# Editing an antibody Fv against an SCP2 domain-containing protein

The target is an SCP2 domain-containing protein from Actinomycetes, with residues written unprefixed: MAMKFLSDEWCAAAMKAINDNPAVYRGFRDPKTFDHKMYFGLLDKPEVISYFTFEGGKVTEWTEEKIHGDGPFDFGLRATVDAFRQAAEGRVEGGKLLMGGLLKVTDGQISLAIQNAGAFNNFLLSFGQVDTDWDV

The starting Fv, numbered sequentially along each of its heavy (H:) and light (L:) chains: VH: EVQLQQSGPELVKPGASVKVSCKASGYTFTSYSMYWVKQSHGKSLEWIGYILPKGGVTSYNQKFKGKATLTVDKSSSTAFMHLNSLTSEDSAVYYCARAAFFFTFYLDYWGQGTSVTVSS VL: DIVLTQSPASLAVSLGQRATISCKASQSVEYNGLNFVNWYQQKPGQPPKLLIYAAEFRASAIPARFSGSGSGTDFTLNIHPVQEEDAATYYCQQITPDGLTFGGGTKLEIK

Predicted starting complex, target first:
């Protein structure tokens, strides 16, 4: 059964897919010191959001609960649900979505992702490995 | 290690077609975009188009629509560029280069280049 | 299409001195405080090699003597101190939603 995008069930599956993918870990500039508080959410439904933690280049927690309070966040990303879907399906590059306003860095700095591009590229594309219900 | 190995030089007559290959290794092929770039002798670099191997989506510089066709074979991790109806203006070195799919807008690894010479 | 204009077309710099290369975009390439201009080095018979991405960040294994700066429409590549192996042609590059464009190149020679 497909899991609703960014739900607790979905986040657990995504966390496993990401942590089991060595391309994510090896794609960090320095994975052993990559320790950050982050979130992914929707632009078109702001209440749809989930929060996650990197510790030593691994996702150790990912949930709908506000585990980081009101921040500060090192990186927060929001996109329309269709933008996330198209990117996860490999149909549009993230940069095109950013320039079109369908994907936005809403907290922290995009430079964090750019400096760790190999990791972030594989992290976001791992969403396509999760059986996702995009009707959220 | 990431490698993009391109097919060898082509010497062809006007009106012919050529298919240049770019075999990728050392990374997950479907996790990166593949760009193609032309460099005429003594000139700058010119973007031809790109292909997103996972979704099969292509995009072309308007100048190269109808001239170039981009495809991939995911099972062999190989990208292809087909050039048709060749003229002397198509004589150039052609590069494949990859770009990260998200959050990166640069070509981090390039193939060694394929020389195409169109002579009558 | 965004046109990138590089200057100078060529320059000769003494060993150990500073080389400064300019790239001007016909419209802004800044999004979310990040400038989408990259710099490449190309030596004869070789493919381009990425030096600097997003205007200011060095690619993996690029020596600290290469640095980039600028914002909006005006960008600069600096090489200091210049070494023998830096003799090459340098290109700036930007990306649009539908593709990318390159500058005309700057040839650096070592005196």
């Amino acid at each position: 059964m497909a899991m609703k995008f960014l739900s607790d069930e979905w986040c657990a599956a995504a966390m496993k897919a990401i942590n089991d993918n060595p391309a994510v870990y090896r794609g960090f500039r320095d994975p052993k010191t990559f320790d950050h508080k982050m979130y992914f959410g929707l632009l078109d439904k702001p209440e749809v959001i989930s929060y996650f933690t990197f510790e030593g280049g691994k996702v150790t927690e990912w949930t709908e609960e506000k585990i980081h309070g009101d921040g500060p966040f090192d990186f927060g990303l929001r996109a329309t649900v269709d933008a996330f879907r198209q990117a996860a399906e490999g149909r549009v590059e993230g940069g095109k979505l950013l320039m079109g306003g369908l994907l936005k860095v809403t907290d922290g700095q995009i430079s964090l992702a750019i400096q760790n591009a190999g990791a972030f590229n594989n992290f976001l594309l791992s969403f396509g490995q999760v059986d996702t219900d995009w009707d959220v | 290690e990431v490698q993009l190995q391109q097919s060898g030089p082509e010497l062809v007559k006007p009106g012919a077609s050529v298919k240049v290959s770019c075999k990728a290794s050392g990374y997950t092929f479907t996790s990166y975009s593949m760009y193609w770039v032309k460099q005429s002798h003594g000139k700058s670099l010119e973007w031809i188009g790109y292909i997103l191997p996972k979704g099969g989506v292509t995009s072309y510089n308007q100048k190269f629509k109808g001239k170039a066709t981009l495809t991939v074979d995911k099972s062999s991790s190989t990208a292809f560029m087909h050039l048709n109806s060749l003229t002397s203006e198509d004589s150039a070195v052609y590069y494949c280069a990859r770009a990260a799919f998200f959050f990166t807008f640069y070509l981090d690894y390039w193939g060694q280049g394929t020389s195409v010479t169109v002579s009558s | 299409d965004i046109v990138l204009t590089q200057s100078p077309a060529s320059l000769a710099v003494s060993l150990g001195q500073r080389a400064t290369i300019s790239c001007k975009a016909s419209q802004s390439v800044e999004y979310n405080g990040l400038n989408f201009v990259n710099w490449y080095q190309q030596k004869p018979g070789q493919p381009p090699k990425l030096l600097i991405y997003a205007a200011e960040f060095r690619a993996s294994a690029i020596p600290a003597r290469f640095s980039g700066s600028g914002s909006g429409t005006d960008f600069t590549l600096n090489i200091h101190p210049v070494q023998e192996e830096d003799a090459a042609t340098y290109y700036c590059q930007q990306i649009t939603p539908d593709g990318l464009t390159f500058g005309g190149g700057t040839k650096l020679e070592i005196k």

All structures and binding effects here are predictions; none come from measurements.

## Round 1: H:K54M and H:F101H

Q: Would H:K54M with H:F101H be predicted to mature affinity?

A: No, predicted affinity stays flat. In CDR-H2, H:K54 hydrogen-bonds to the backbone of A88 and lies against E89 and G90; methionine keeps only G90. In CDR-H3, H:F101 touches A87, G90, V92, E93 and L125 and hydrogen-bonds through its backbone to G94 and N121, whereas histidine only grazes E93, G94 and N121. The contacts do not explain why these losses are tolerated. The starting design stays the best so far.

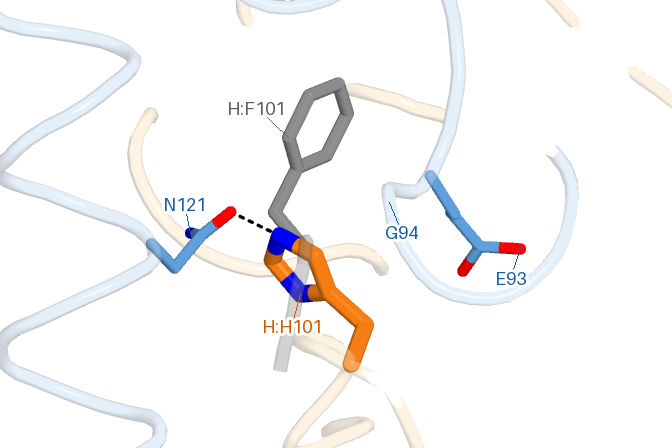
H:F101H near target E93, G94 and N121, with the old binder laid onto the new pose, the old side chain gray, the new one orange and target residues blue. In every panel, a dashed line is a polar contact in that particular model; a bond that most other predictions lack is treated as absent in the text.

## Round 2: H:S33G and H:G55N

Q: Is the H:S33G, H:G55N variant predicted to hold onto the target as well as before?

A: No, it is expected to hold on less well, and both edits are dropped. Glycine removes the CDR-H1 hydroxyl that hydrogen-bonds to E93, and H:Y35 and H:L52 also stop packing against that glutamate. In CDR-H2, asparagine replaces H:G55's backbone bond to G90 with bonds to the E89 and G90 backbones and contact with R91. A looser grip on E93 is the likely cost, though neither edit is tested alone.

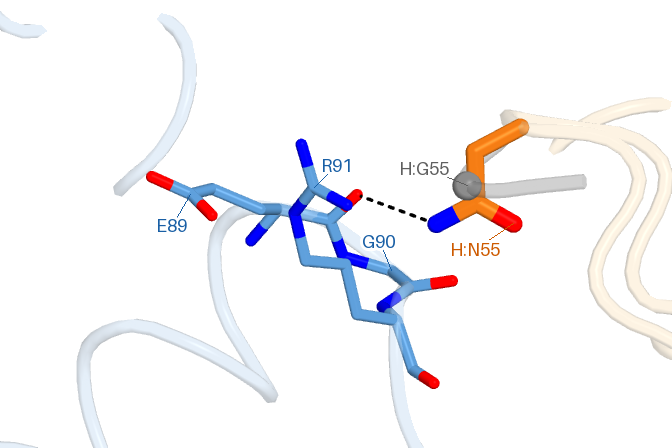
H:G55N beside target E89, G90 and R91.

## Round 3: H:G55A and L:P97E

Q: If the best design so far acquires H:G55A and L:P97E, which way would predicted binding move?

A: Upward, most likely. Alanine gives up the backbone bond to G90 but rests against R91 in the same target loop. In CDR-L3, proline touches K96 and M99 and hydrogen-bonds to K96 through its backbone; glutamate keeps M99 and bonds to the G100 backbone instead. H:F102 also gains L103, and L:N32 gains L98. The added packing may help, but neither edit can take the credit alone. Both carry forward in the new best design so far.

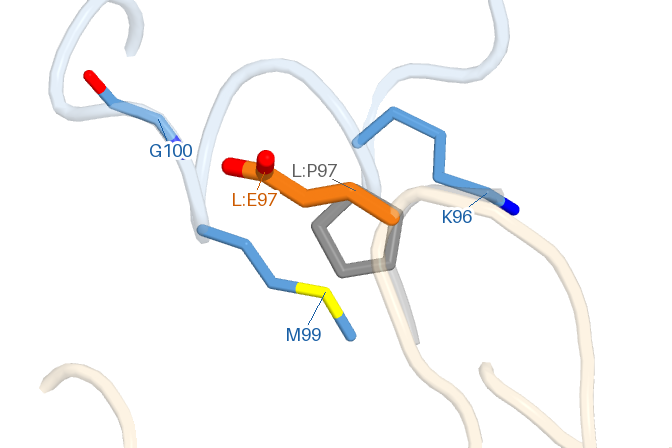
L:P97E with target K96, M99 and G100.

## Round 4: L:S60T

Q: Does L:S60T reduce predicted binding?

A: No, predicted binding holds. Neither serine nor threonine at this CDR-L2 position makes lasting contact with the target, so the extra methyl group probably has nothing to act on. The edit is not kept.

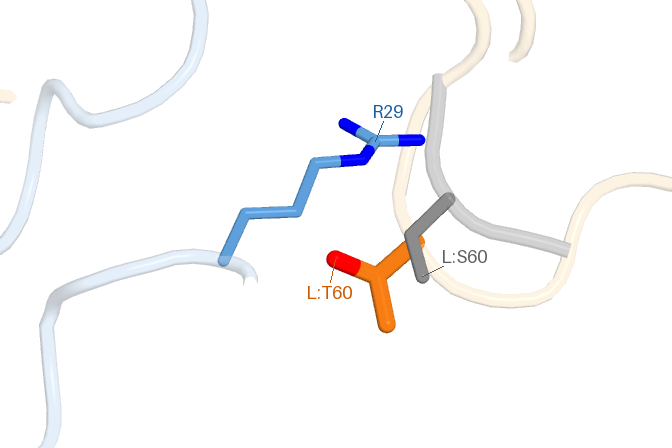
L:S60T with target R29.

## Round 5: H:F101H

Q: Would H:F101H alone count as an affinity-maturing edit in the model?

A: No, computed affinity stays flat, and phenylalanine remains. In the best design so far, its ring lies against G90 and L125. The smaller, more polar histidine loses both contacts, while H:F102 loses L125 and H:F103 loses L124. The backbone bonds to G94 and N121 survive, which may help the loop tolerate the swap.

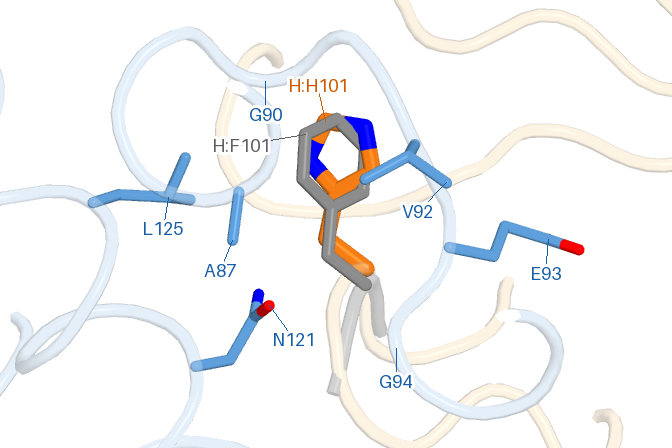
H:F101H among target residues including G90, G94, N121 and L125.

## Round 6: L:R58Q

Q: Is the L:R58Q variant expected to hold onto the target as well as before?

A: Yes, just as well in the prediction. This CDR-L2 arginine has no regular partner on the target, and glutamine only brushes R29. The positive charge seems dispensable, but the edit brings no gain and is set aside.

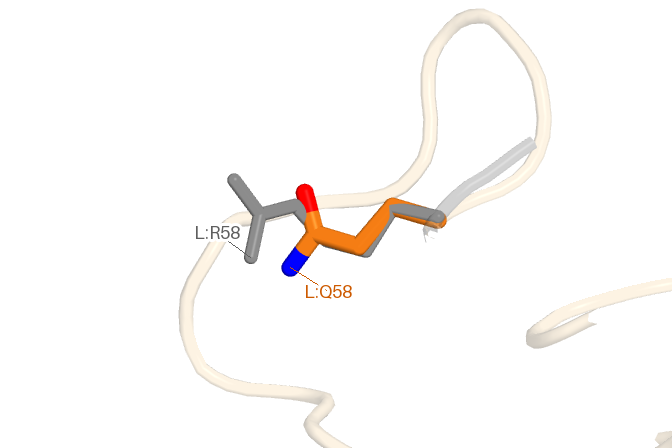
L:R58Q, with no target residue close enough to be drawn.

## Round 7: H:S33D and L:F57L

Q: Suppose the best design so far takes on H:S33D and L:F57L; where would predicted binding go?

A: Sharply downward, most likely. Aspartate replaces serine's hydrogen bond to E93 with a negative charge close to that glutamate, and H:Y35 loses its packing there. In CDR-L2, L:F57 covers S111 and Q115 on a target helix, while leucine scarcely reaches Q115. H:F103 also loses F120. Charge repulsion is a plausible main cause, though the lost aromatic surface may contribute. Both edits are discarded.

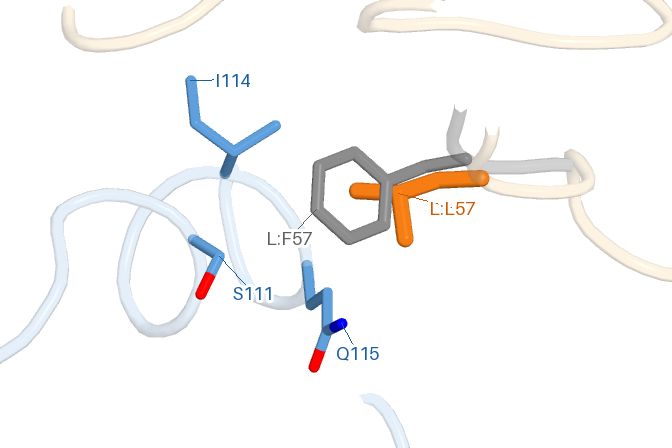
L:F57L facing target S111, I114 and Q115.

## Round 8: L:Y31I and L:G99P

Q: Do L:Y31I and L:G99P weaken computed binding?

A: No, computed binding holds. Isoleucine in CDR-L1 meets M99 as tyrosine does, suggesting that a nonpolar surface is enough there. L:G99 in CDR-L3 has no lasting target contact, nor does its replacement. L:D98 gains a salt bridge to K96, H:Y50 gains K96 and H:F105 gains I114, while L:N32 loses L98. With no net benefit, the pair is left behind.

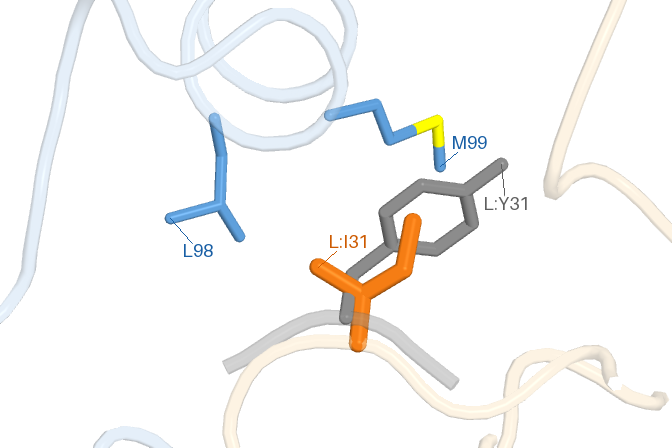
L:Y31I next to target L98 and M99.

## Round 9: H:F101P

Q: Would H:F101P be expected to mature affinity?

A: No, predicted affinity is about level, and the edit is not adopted. Proline trades contacts with G90 and L125 for E93 and N121, keeping the backbone bond to G94 but not the one to N121. H:Y50 gains a hydrogen bond to K96, while H:F102 loses L103 and H:F103 loses I110. An aromatic ring appears optional at this position.

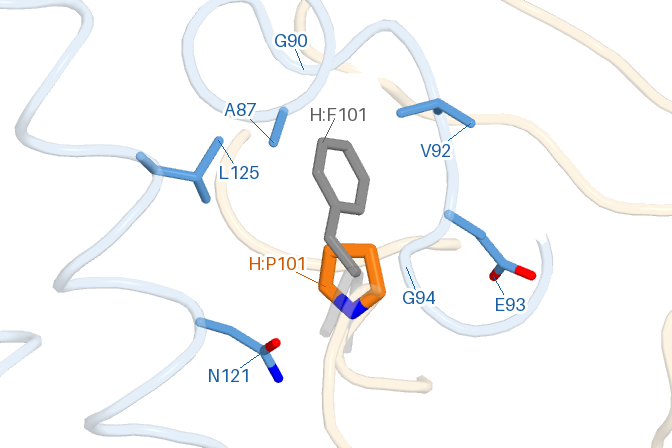
H:F101P among target residues including E93, G94, N121 and L125.

## Round 10: L:L34F

Q: Does the L:L34F variant still hold onto the target as well in the model?

A: Yes, it is predicted to hold about equally well. This CDR-L1 leucine sits against I110 and I114, and the larger ring adds S111. L:Y53 and L:R58 gain hydrogen bonds to R29, while H:F102 loses L103. Either hydrophobic side chain seems to suit this helix face, and leucine stays.

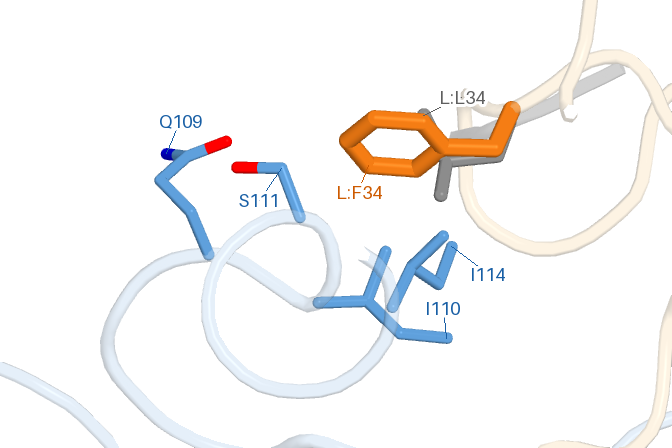
L:L34F against target I110, S111 and I114.

## Round 11: H:K54L

Q: If H:K54L joins the best design so far, which direction would predicted binding take?

A: Probably neither; it stays flat. Like methionine in round 1, leucine keeps G90 but loses E89 and the hydrogen bond to the A88 backbone. That bond apparently adds little, perhaps because water competes for it. Lysine is retained.

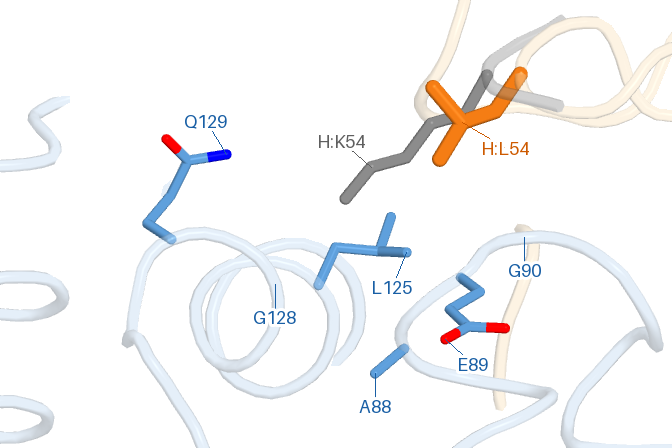
H:K54L near target A88, E89 and G90.

## Round 12: H:Y32W and L:E97T

Q: Do H:Y32W and L:E97T lower predicted binding?

A: No, it is expected to hold. In CDR-H1, tyrosine skims G118, N121 and N122, whereas tryptophan settles against G118. Threonine in CDR-L3 keeps M99, loses the G100 bond and picks up K96. CDR-H3 contacts shift too, with gains at E93, I114 and F120 and losses at A87, N121 and L125. These exchanges may cancel out, and neither edit is kept.

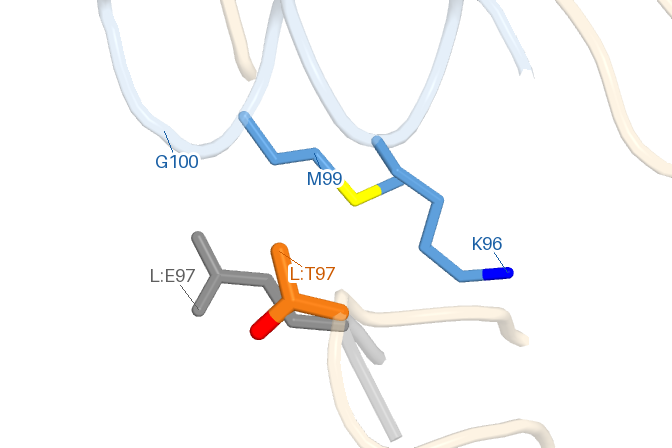
L:E97T with target K96, M99 and G100.

## Round 13: H:Y50H and H:A99T

Q: Would H:Y50H with H:A99T be considered affinity-maturing in the model?

A: No, modelled affinity stays flat. H:Y50 in CDR-H2 only grazes E93 and K96, and histidine grazes E93 alone. H:A99 in CDR-H3 is just as marginal to E93, before and after the edit. Neither new polar group forms a bond to the target, which may explain the result. The best design so far is unchanged.

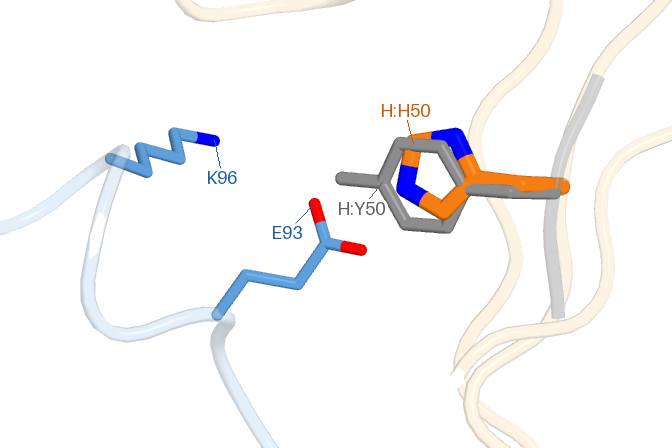
H:Y50H near target E93 and K96.

## Round 14: H:F101Y

Q: Is the H:F101Y variant predicted to hold onto the target as well as before?

A: Yes, and it is expected to hold even better. Tyrosine keeps the contacts with G90 and L125 and the backbone bonds to G94 and N121. Its added hydroxyl shows no bond to the target, so the local contacts do not explain the gain. Farther away, L:N32 now touches V105 and hydrogen-bonds to its backbone, L:F36 gains I114, and H:F102 loses L103. A subtle reseating of the Fv may be responsible. The edit carries forward in the new best design so far.

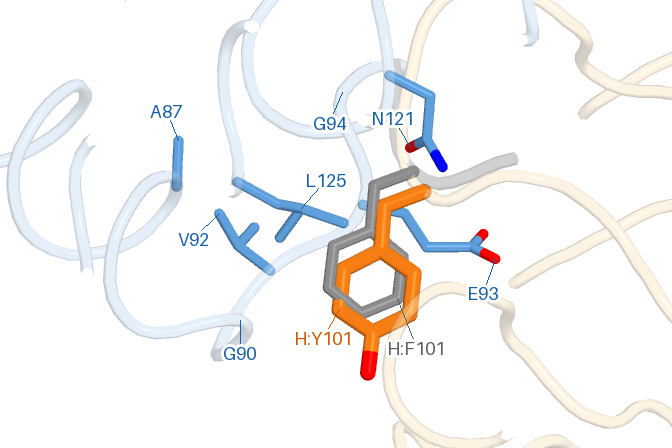
H:F101Y among target residues including G90, G94, N121 and L125.

## Round 15: H:F102L

Q: Were the best design so far to acquire H:F102L, which way would predicted binding move?

A: Downward, most likely. This CDR-H3 ring lies among A87, G94, N121, L124 and L125, and its backbone hydrogen-bonds to N121. Leucine gains F120 but loses A87, L125 and that bond. H:F103 also loses I114 and L124, and L:N32 loses its bond to V105. The smaller side chain probably underfills the space between the target's helices, unsettling its neighbours. Phenylalanine stays.

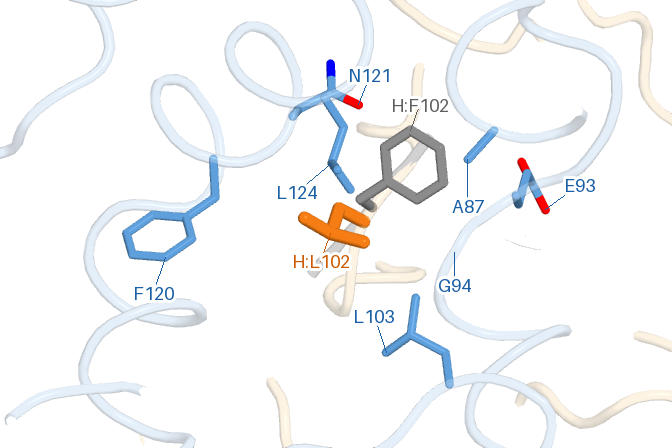
H:F102L among target residues including A87, G94, F120, N121 and L124.

## The final design

The best design overall comes from round 14. It carries H:G55A, L:P97E and H:F101Y, has a confidently modelled interface and is predicted to bind better than the start: VH: EVQLQQSGPELVKPGASVKVSCKASGYTFTSYSMYWVKQSHGKSLEWIGYILPKAGVTSYNQKFKGKATLTVDKSSSTAFMHLNSLTSEDSAVYYCARAAYFFTFYLDYWGQGTSVTVSS VL: DIVLTQSPASLAVSLGQRATISCKASQSVEYNGLNFVNWYQQKPGQPPKLLIYAAEFRASAIPARFSGSGSGTDFTLNIHPVQEEDAATYYCQQITEDGLTFGGGTKLEIK

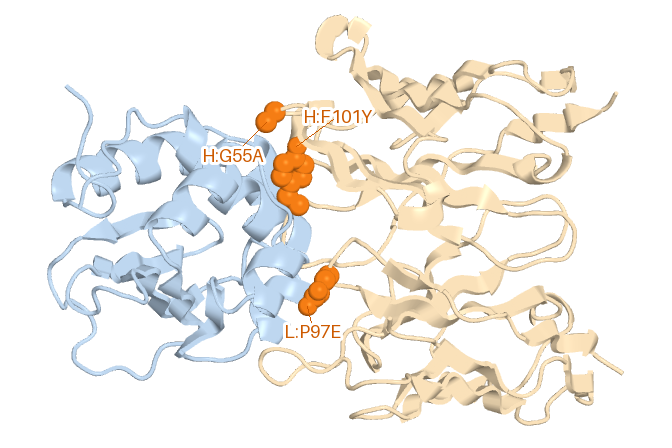
The whole final complex, with the target pale blue, the binder pale orange and side chains that differ from the start as orange spheres.

## What this target wants

The predictions favor an aromatic CDR-H3. H:F102 fits among A87, L124 and L125, where leucine does worse. H:F103, never edited, reaches a hydrophobic patch that includes F75, L77, F120 and L124. At H:101, tyrosine is preferred, while histidine and proline roughly match phenylalanine.

Around E93, they favor neutral hydrogen-bond donors, supplied by H:S33 and H:Y35. Both variants that replace the serine fare worse, though each carries a second edit. Avoid removing that hydroxyl, and especially avoid an acid there.

The light chain covers L98, M99, I110 and I114 largely with nonpolar surface, with some latitude at L:31 and L:34. L:F57 is prudent to keep against S111 and Q115. H:A55 and L:E97 are favored as a pair, although the glutamate's bond to G100 is absent from the final model. The edits tried at H:54, L:58 and L:60 bring no predicted gain, and extra contacts alone do not guarantee one.